# Fitting a nanobody to the strands and helices of a GIY-YIG domain

A patch that mixes oily and charged side chains sets a binder an awkward problem. Covering the hydrocarbon releases water, which helps, but any charge buried along with it needs a new partner. The site here, on a bacterial GIY-YIG domain-containing protein, was such a patch, with leucines, isoleucines and alanines scattered among glutamates, an arginine and a lysine.

The target sequence was: MSWFVYIVECCDETLYCGITCDIARRLNEHNGTLSGGAKYTASRRPVRLVASAEVESRAEAARIEARIKKLPKRKKLNFIASLKQI

The binder, a 125-residue nanobody, started as: QVQLVESGGGSVQAGGSLRLSCAASGYTSVGLLFGWFRQAPGKEREGVAALVAVDGSTYYADSVKGRFTVSLDNAKNTVYLQMNSLKPEDTALYYCAAAKVILRPYPNPSRYDYWGQGTQVTVSA

In silico complex, binder last:
């Protein structure tokens, strides 16, 4: 089972970072075509995928997500880009 | 490990069409960034088209917009480049590339970790 860390851009240009094993399903949840999205993105639809990376486990995805959430907006995308060197 | 195998190259006259195929294996295509690049003799490799598998987002270089179309067949794990209205300046070795990290700008070859061997496209006047 593959895990992903991802970043979506909301309609207000803010970023939301999450983890999932299925990015397509998760985007549908965020945009409301499926139930189970997030409160933050539900009030800021539509959202679009702007970055993602596959990682080895859910635990690794969660650690990376936590790191990204502490970064300012402009640094979030640069950090996820650096993961290709792992 | 992702492996990419291109096919579909060949020789055509100007105005003709070709469809390149890139079969991906060793990884699902979901979550991948795919790119098509080309390199003519004596020139730097340039990005031609890109596709984000998960949402279908695409990119095209200005020189090929309206003429080339990138697509994905998830069932076959295959990315295509449909090339129409070919011109002699489209002559090049064409490469398929993939990345696990999806980040703009897509025509930057440093975004891509996996590369095919290339397939030659030759367009005669």
């Amino acid at each position: 089972m593959s895990w992903f860390v991802y970043i979506v851009e909301c309609c207000d240009e803010t970023l939301y970072c999450g983890i999932t094993c299925d990015i397509a399903r998760r985007l549908n949840e965020h945009n409301g075509t499926l139930s189970g999205g997030a409160k933050y993105t539900a009030s800021r639809r539509p959202v679009r995928l702007v970055a993602s990376a596959e990682v080895e486990s859910r635990a690794e995805a969660a650690r990376i997500e936590a790191r990204i959430k502490k970064l300012p907006k402009r640094k979030k995308l640069n950090f996820i880009a650096s993961l290709k060197q792992i | 490990q992702v492996q990419l195998v291109e096919s579909g190259g060949g020789s055509v006259q100007a105005g003709g069409s070709l469809r390149l195929s890139c079969a991906a294996s060793g990884y699902t295509s979901v979550g991948l960034l795919f790119g098509w690049f080309r390199q003519a003799p004596g020139k730097e490799r340039e990005g031609v088209a890109a596709l984000v598998a998960v949402d279908g987002s695409t990119y095209y270089a200005d020189s090929v917009k309206g003429r080339f179309t990138v697509s994905l067949d998830n069932a076959k794990n295959t990315v295509y480049l449909q090339m129409n209205s070919l011109k002699p300046e489209d002559t090049a070795l064409y490469y398929c590339a993939a990345a696990k990290v999806i980040l703009r700008p897509y025509p930057n070859p440093s975004r891509y970790d996996y590369w095919g061997q290339g397939t030659q496209v030759t367009v005669s006047a």

Every structure and outcome below was computed, and none of the verdicts on interface quality was checked by experiment. Each round made one substitution in the working design, the best version up to that point, and was judged against it. Residues are numbered sequentially along each chain, with no antibody numbering scheme.

## CDR3 and CDR2 at the target surface

Round 1 made V101I in the binder's CDR3 loop, for a predicted gain. The starting nanobody had no reliable placement on the target, whereas this variant settled with Ile101 against the target's Ala53 and Gln85. Isoleucine keeps valine's branched shape and adds a carbon, which may have supplied the reach to bridge that strand and loop. The variant became the working design.

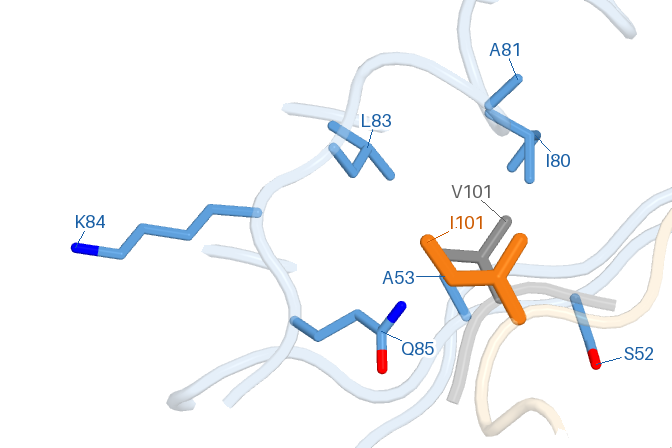
V101I is shown near the target's Ala53, Lys84 and Gln85, with the old side chain gray, the new one orange and target residues blue. The close-ups each come from a single predicted structure, whose polar contacts are dashed; the discussion ignores those that don't recur across predictions.

In round 2, the same exchange in CDR2, V52I, was computed to be unfavorable. The binder's Val52 had only grazed the target's Leu49, and isoleucine did no more. The extra carbon bought no packing, though the contacts did not reveal why it cost something.

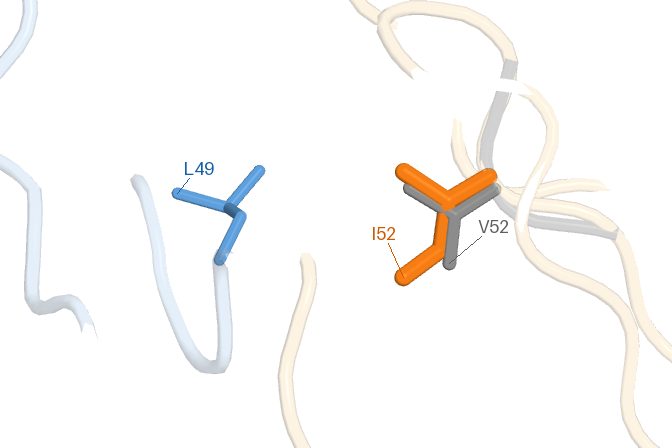
V52I is shown beside the target's Leu49.

Round 3 removed a hydroxyl from CDR3 with Y106F, and the result was a predicted loss. Tyr106 had brushed the target's Leu49, while phenylalanine held no lasting contact. In this pose, the more hydrophobic ring apparently found nothing to cover, and tyrosine stayed.

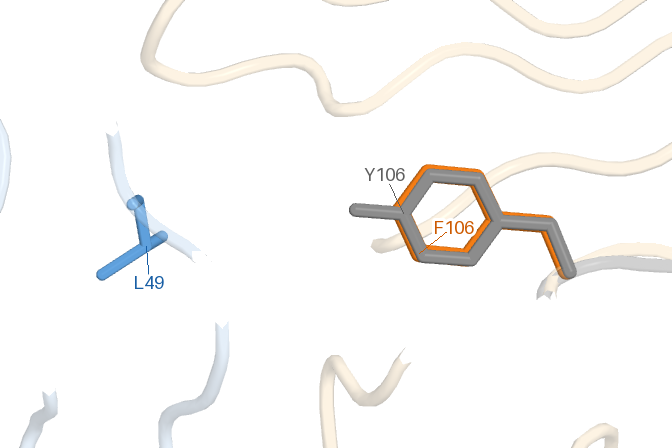
Y106F is shown with the target's Leu49.

D55Y, in CDR2, brought a predicted loss in round 4. Where Asp55 had lightly touched the target's Leu27 and Leu49, tyrosine lay against both and against Ala24. The binder's Ile101 and Asp113 also picked up the target's Lys84, the aspartate through a salt bridge. However, the binder's Val54 came away from Ala24. The ring may have crowded out its neighbor, and the added contacts did not add up to a better design.

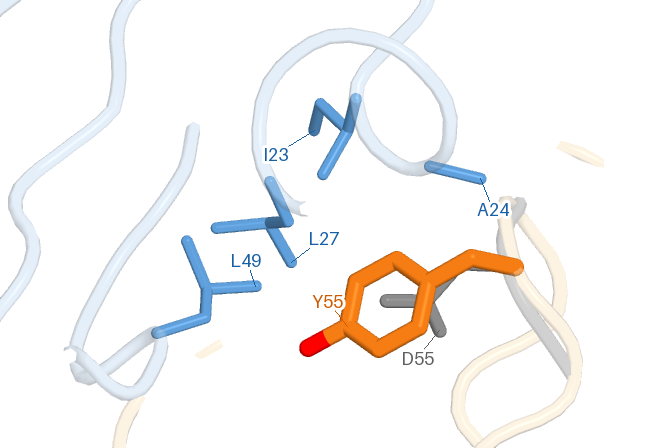
D55Y is shown among the target's Ile23, Ala24, Leu27 and Leu49, with the old binder laid onto the new pose.

Round 5 put tyrosine next door with V54Y, and the prediction was essentially unchanged. Valine had rested on the target's helical residues Ile23 and Ala24. Tyrosine instead covered Leu27 and Leu49 and hydrogen-bonded to the Leu49 backbone, and the pose moved. The binder's Lys100 gained a hold on the target's Ala81, as did Ile101 on Leu77. In exchange, the binder lost hydrogen bonds from Tyr27 to Glu54 and from Ile102 to Ser52, along with Leu103's packing on Ala81. The trade seemed to cancel out, and the working design kept valine.

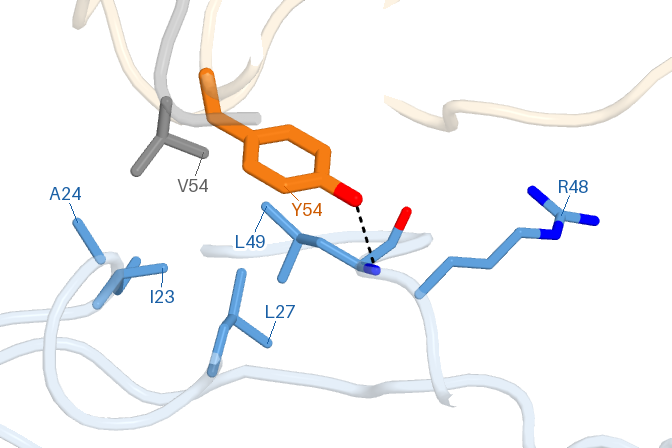
V54Y is shown with the target's Ile23, Ala24, Leu27 and Leu49.

## The middle of CDR3

Round 6 reversed a charge with R104D and produced a large predicted loss. The binder's Arg104 had sat near the target's Arg48, so an acid might have been expected to turn repulsion into attraction. Instead, the variant had no dependable pose. Arginine's length or charge presumably offered something that outweighed its like-charged neighbor.

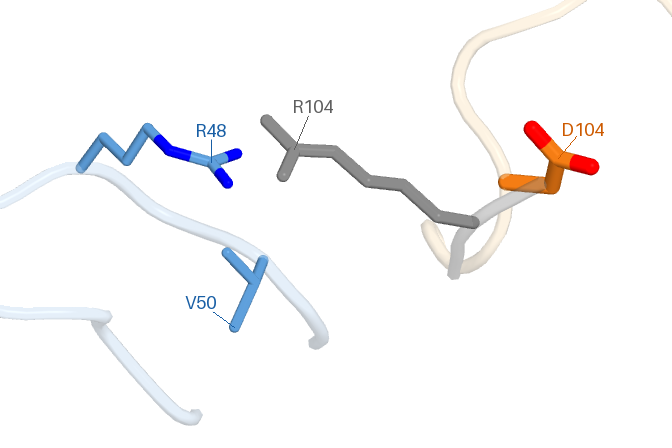
R104D is shown near the target's Arg48 and Val50.

In round 7, I102D was computed to be strongly unfavorable. The backbone of the binder's Ile102 had hydrogen-bonded to the backbone of the target's Ser52, much as neighboring strands pair in a sheet. With aspartate, the complex could no longer be placed with confidence. A charge is costly to strip of water, and aspartate is also a poor strand former.

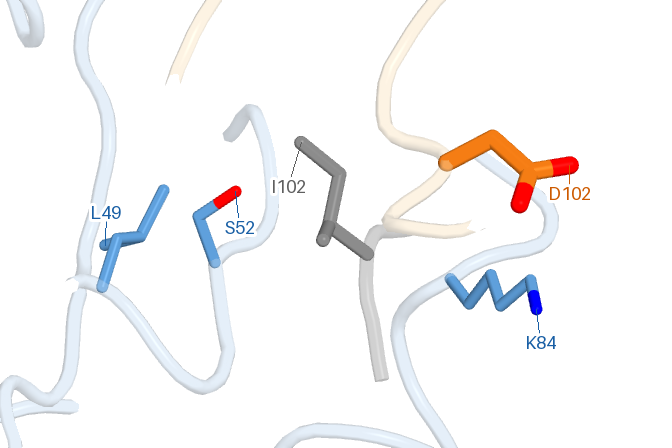
I102D is shown with the target's Leu49, Ser52 and Lys84.

Round 8 removed that side chain altogether with I102G, another large predicted loss. Glycine has the backbone groups needed to pair with the target's Ser52, yet no convincing pose emerged. An unwelcome charge therefore could not be the whole story at this position.

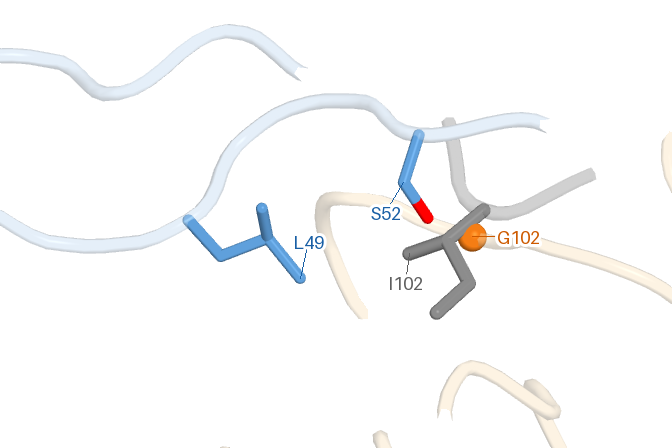
I102G is shown by the target's Leu49 and Ser52, with the variant laid onto the earlier design's pose.

I102K followed in round 9 and was computed to be highly unfavorable. Lysine offered a long hydrocarbon stem and a positive tip, but the arrangement that had paired the binder with the target's Ser52 gave way to an uncertain placement. Length alone did not stand in for isoleucine.

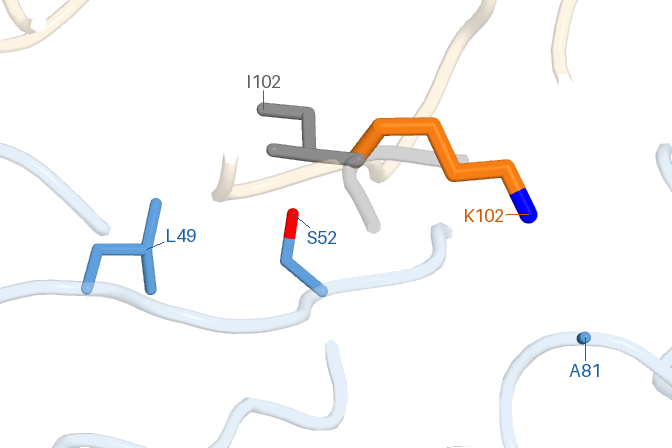
I102K is shown near the target's Leu49, Ser52 and Ala81, with the variant laid onto the earlier design's pose.

Round 10 tried I102A, and the predicted loss was again large. Alanine is uncharged and less flexible than glycine, but it too left the binder without a settled pose. All these replacements lacked isoleucine's branched, hydrophobic bulk. A reasonable inference is that this bulk held the backbone extended and sheltered its bond to the target's Ser52. Ile102 stayed.

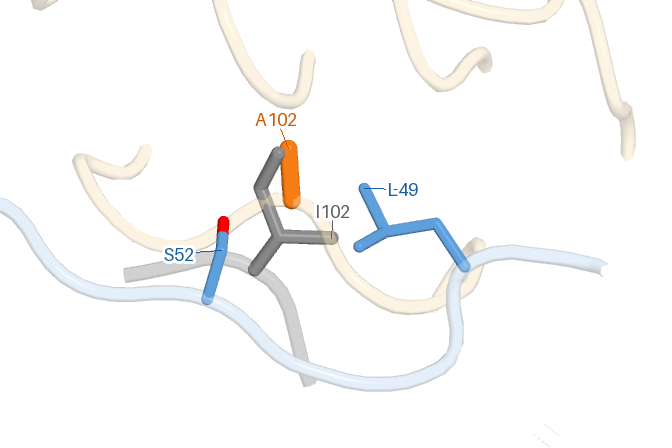
I102A is shown by the target's Leu49 and Ser52, with the variant laid onto the earlier design's pose.

## CDR1, CDR2 and the start of CDR3

Round 11 turned to CDR1, where V30S was computed to be favorable. Neither valine nor serine kept up any contact with the target, so the interface offered no direct explanation. A small polar residue may have suited the solvent or the loop's shape better. Ser30 joined Ile101 in the working design.

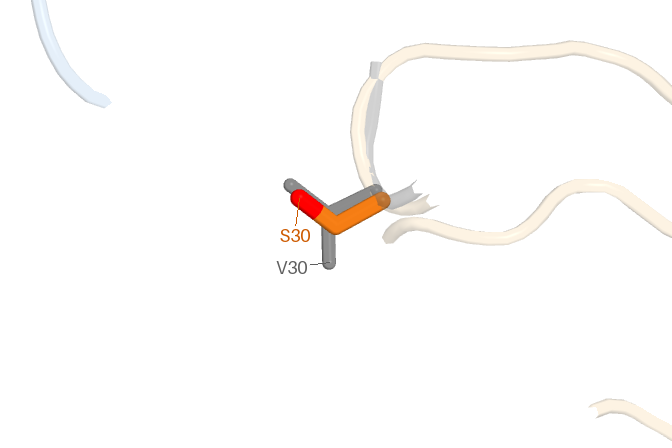
V30S is shown alone, with no target residue close enough to be drawn.

A large predicted loss came from K100S, in CDR3, in round 12. Lys100 had only skimmed the target's Ser52 and Gln85, and serine made similarly faint contact with Glu54 and Gln85. The binder's Ser29 gained a hydrogen bond to the target's Glu54, while the binder's Val54 lost its packing on Ala24. Such modest changes hardly accounted for the size of the effect.

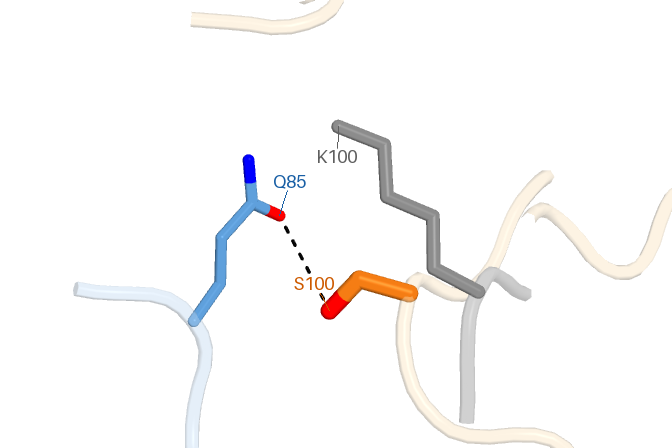
K100S is shown beside the target's Gln85.

Round 13 returned to CDR2 with D55R, which was computed to be strongly unfavorable. Aspartate's light contact with the target's Leu27 and Leu49 gave way to a complex with no trustworthy pose. Both arginine and tyrosine are much larger than aspartate and lack its negative charge, so either size or charge could have mattered. Arginine may also have been repelled by the target's Arg48.

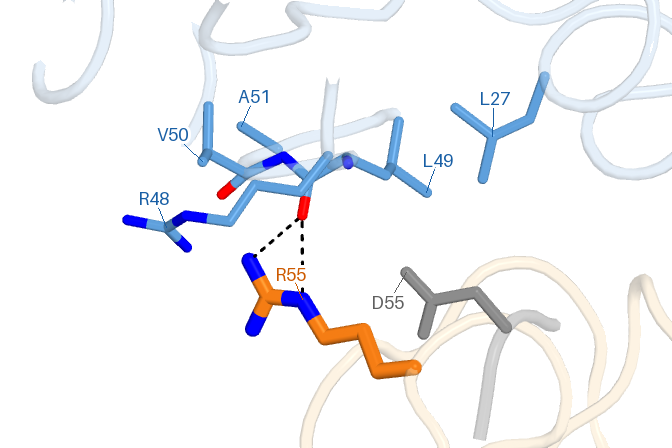
D55R is shown with the target's Leu27, Arg48, Leu49 and Val50.

K100V gave a predicted loss in round 14. Unlike the loosely engaged lysine, valine packed against the target's Lys84, and the binder shifted. Its Val54 reached the target's Leu27 and Leu49, and its Ile101 reached Ala81. Meanwhile, Ile102 lost its backbone bond to the target's Ser52, and Leu103 left Ala81. Since both serine and valine fell short, lysine's length or charge may have helped position the loop. The working design kept Lys100.

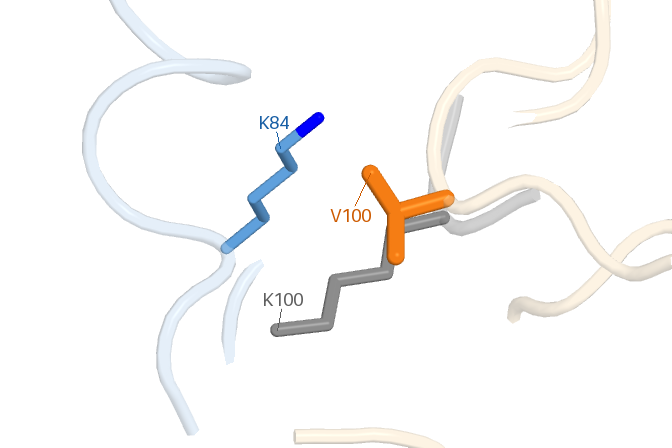
K100V is shown against the target's Lys84, with the old binder laid onto the new pose.

## CDR3 and CDR1 along the target's strands

Round 15 repeated Y106F, now with Ser30 present, and returned a large predicted gain. Tyr106 had no stable target contact in this background, whereas phenylalanine packed on the target's Val50. Other binder residues engaged too: Asp55 hydrogen-bonded to the backbone of the target's Leu49, Ile102 packed on that leucine, and Arg104 formed a salt bridge with Glu9. Without a hydroxyl to satisfy, the ring may have settled closer and drawn its neighbors in.

Only V30S separated this background from that of round 3, where the same substitution had been a predicted loss. The outcome thus appeared to depend on a residue away from the interface, by a route the contacts did not show. Phe106 was carried forward.

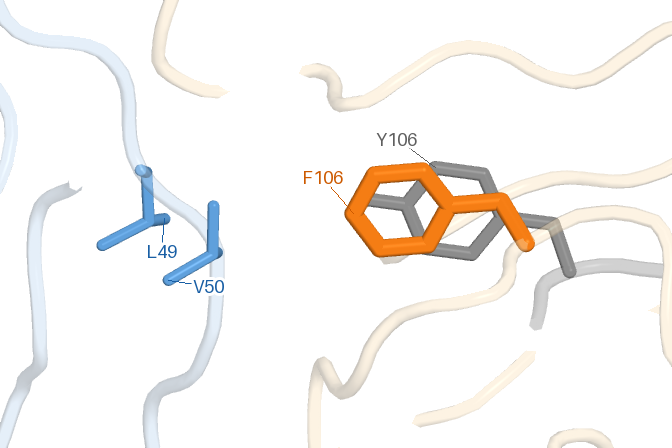
Y106F is shown with the target's Leu49 and Val50.

In round 16, Y27D in CDR1 was computed to be highly unfavorable. The binder's Tyr27 had hydrogen-bonded to the target's Glu54. Aspartate, shorter and of the same charge as glutamate, kept no contact, and the pose changed. The binder's Ile101 traded the target's Gln85 for Leu83 and Lys84, and Arg104 lay against Arg48. In CDR2, Val54 lost the target's Ala24 and Asp55 lost its bond to Leu49. Tyrosine had probably helped anchor the whole arrangement, and it was retained.

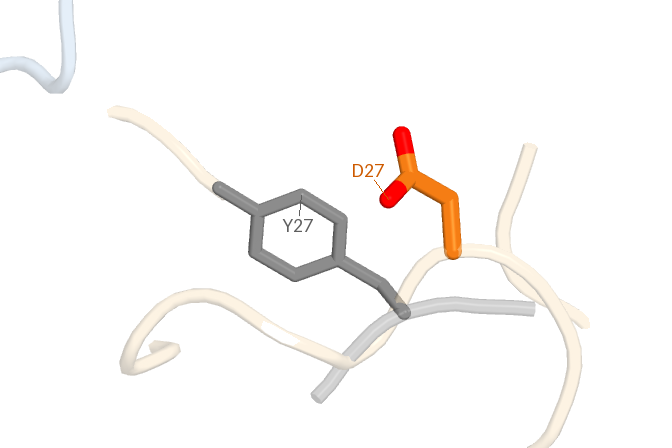
Y27D is shown with the old binder laid onto the new pose and no target residue near enough to be drawn.

R104G, in round 17, caused a large predicted loss. By then the binder's Arg104 had a salt bridge to the target's Glu9, packing on Val50 and Leu77, and a backbone-to-backbone hydrogen bond with Val50. Glycine removed the charge near Arg48, but no reliable pose remained. Like aspartate earlier, it lacked the long stem and positive tip that seemed to suit this spot.

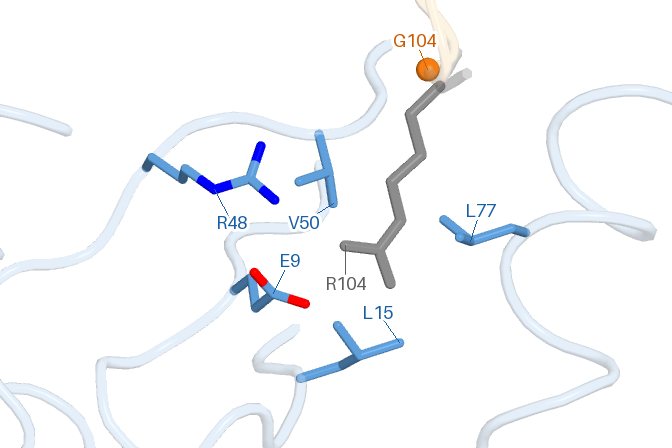
R104G is shown among the target's Glu9, Arg48, Val50 and Leu77.

## What this target wants from a binder

The best design carried V101I, V30S and Y106F. It had a confidently modelled interface and represented a large predicted gain over the start.

Its sequence was: QVQLVESGGGSVQAGGSLRLSCAASGYTSSGLLFGWFRQAPGKEREGVAALVAVDGSTYYADSVKGRFTVSLDNAKNTVYLQMNSLKPEDTALYYCAAAKIILRPFPNPSRYDYWGQGTQVTVSA

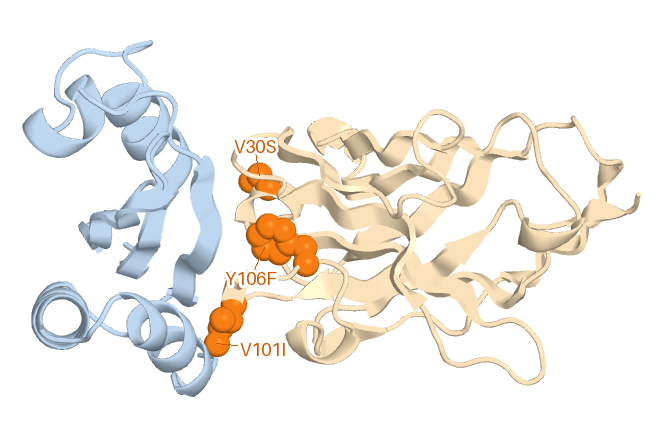
The final complex is shown with the target pale blue, the binder pale orange and the side chains that differ from the start as orange spheres.

The predictions favored a CDR3 that paired its backbone with the target's strand at Val50 and Ser52 and covered the nearby hydrophobic surface. That meant isoleucine at binder position 101 against the target's Gln85, and branched hydrophobic bulk at 102 over Leu49. Position 104 called for a long, positive arginine reaching Glu9, despite the nearby Arg48. Phenylalanine at 106 was favored over Val50, but only with serine at 30. The binder's Leu103 covered the target's Leu77, Ile80 and Ala81, while Asp113 and Tyr114 hydrogen-bonded to Gln85, although these binder positions were never varied.

Around that core, the models favored a hydrogen-bond donor at binder position 27 long enough to reach the target's Glu54, a compact aspartate at 55 by the Leu49 backbone, and lysine at 100. Valine at 54 sat on the target's Ile23 and Ala24, with tyrosine a roughly equal alternative.

The predictions argued against small or charged residues at 102, short ones at 100 and 104, bulky ones at 55, isoleucine at 52 and an acid at 27. They also cautioned against chasing new contacts at the expense of existing ones, and against assuming that a substitution would behave the same way once the rest of the binder had changed.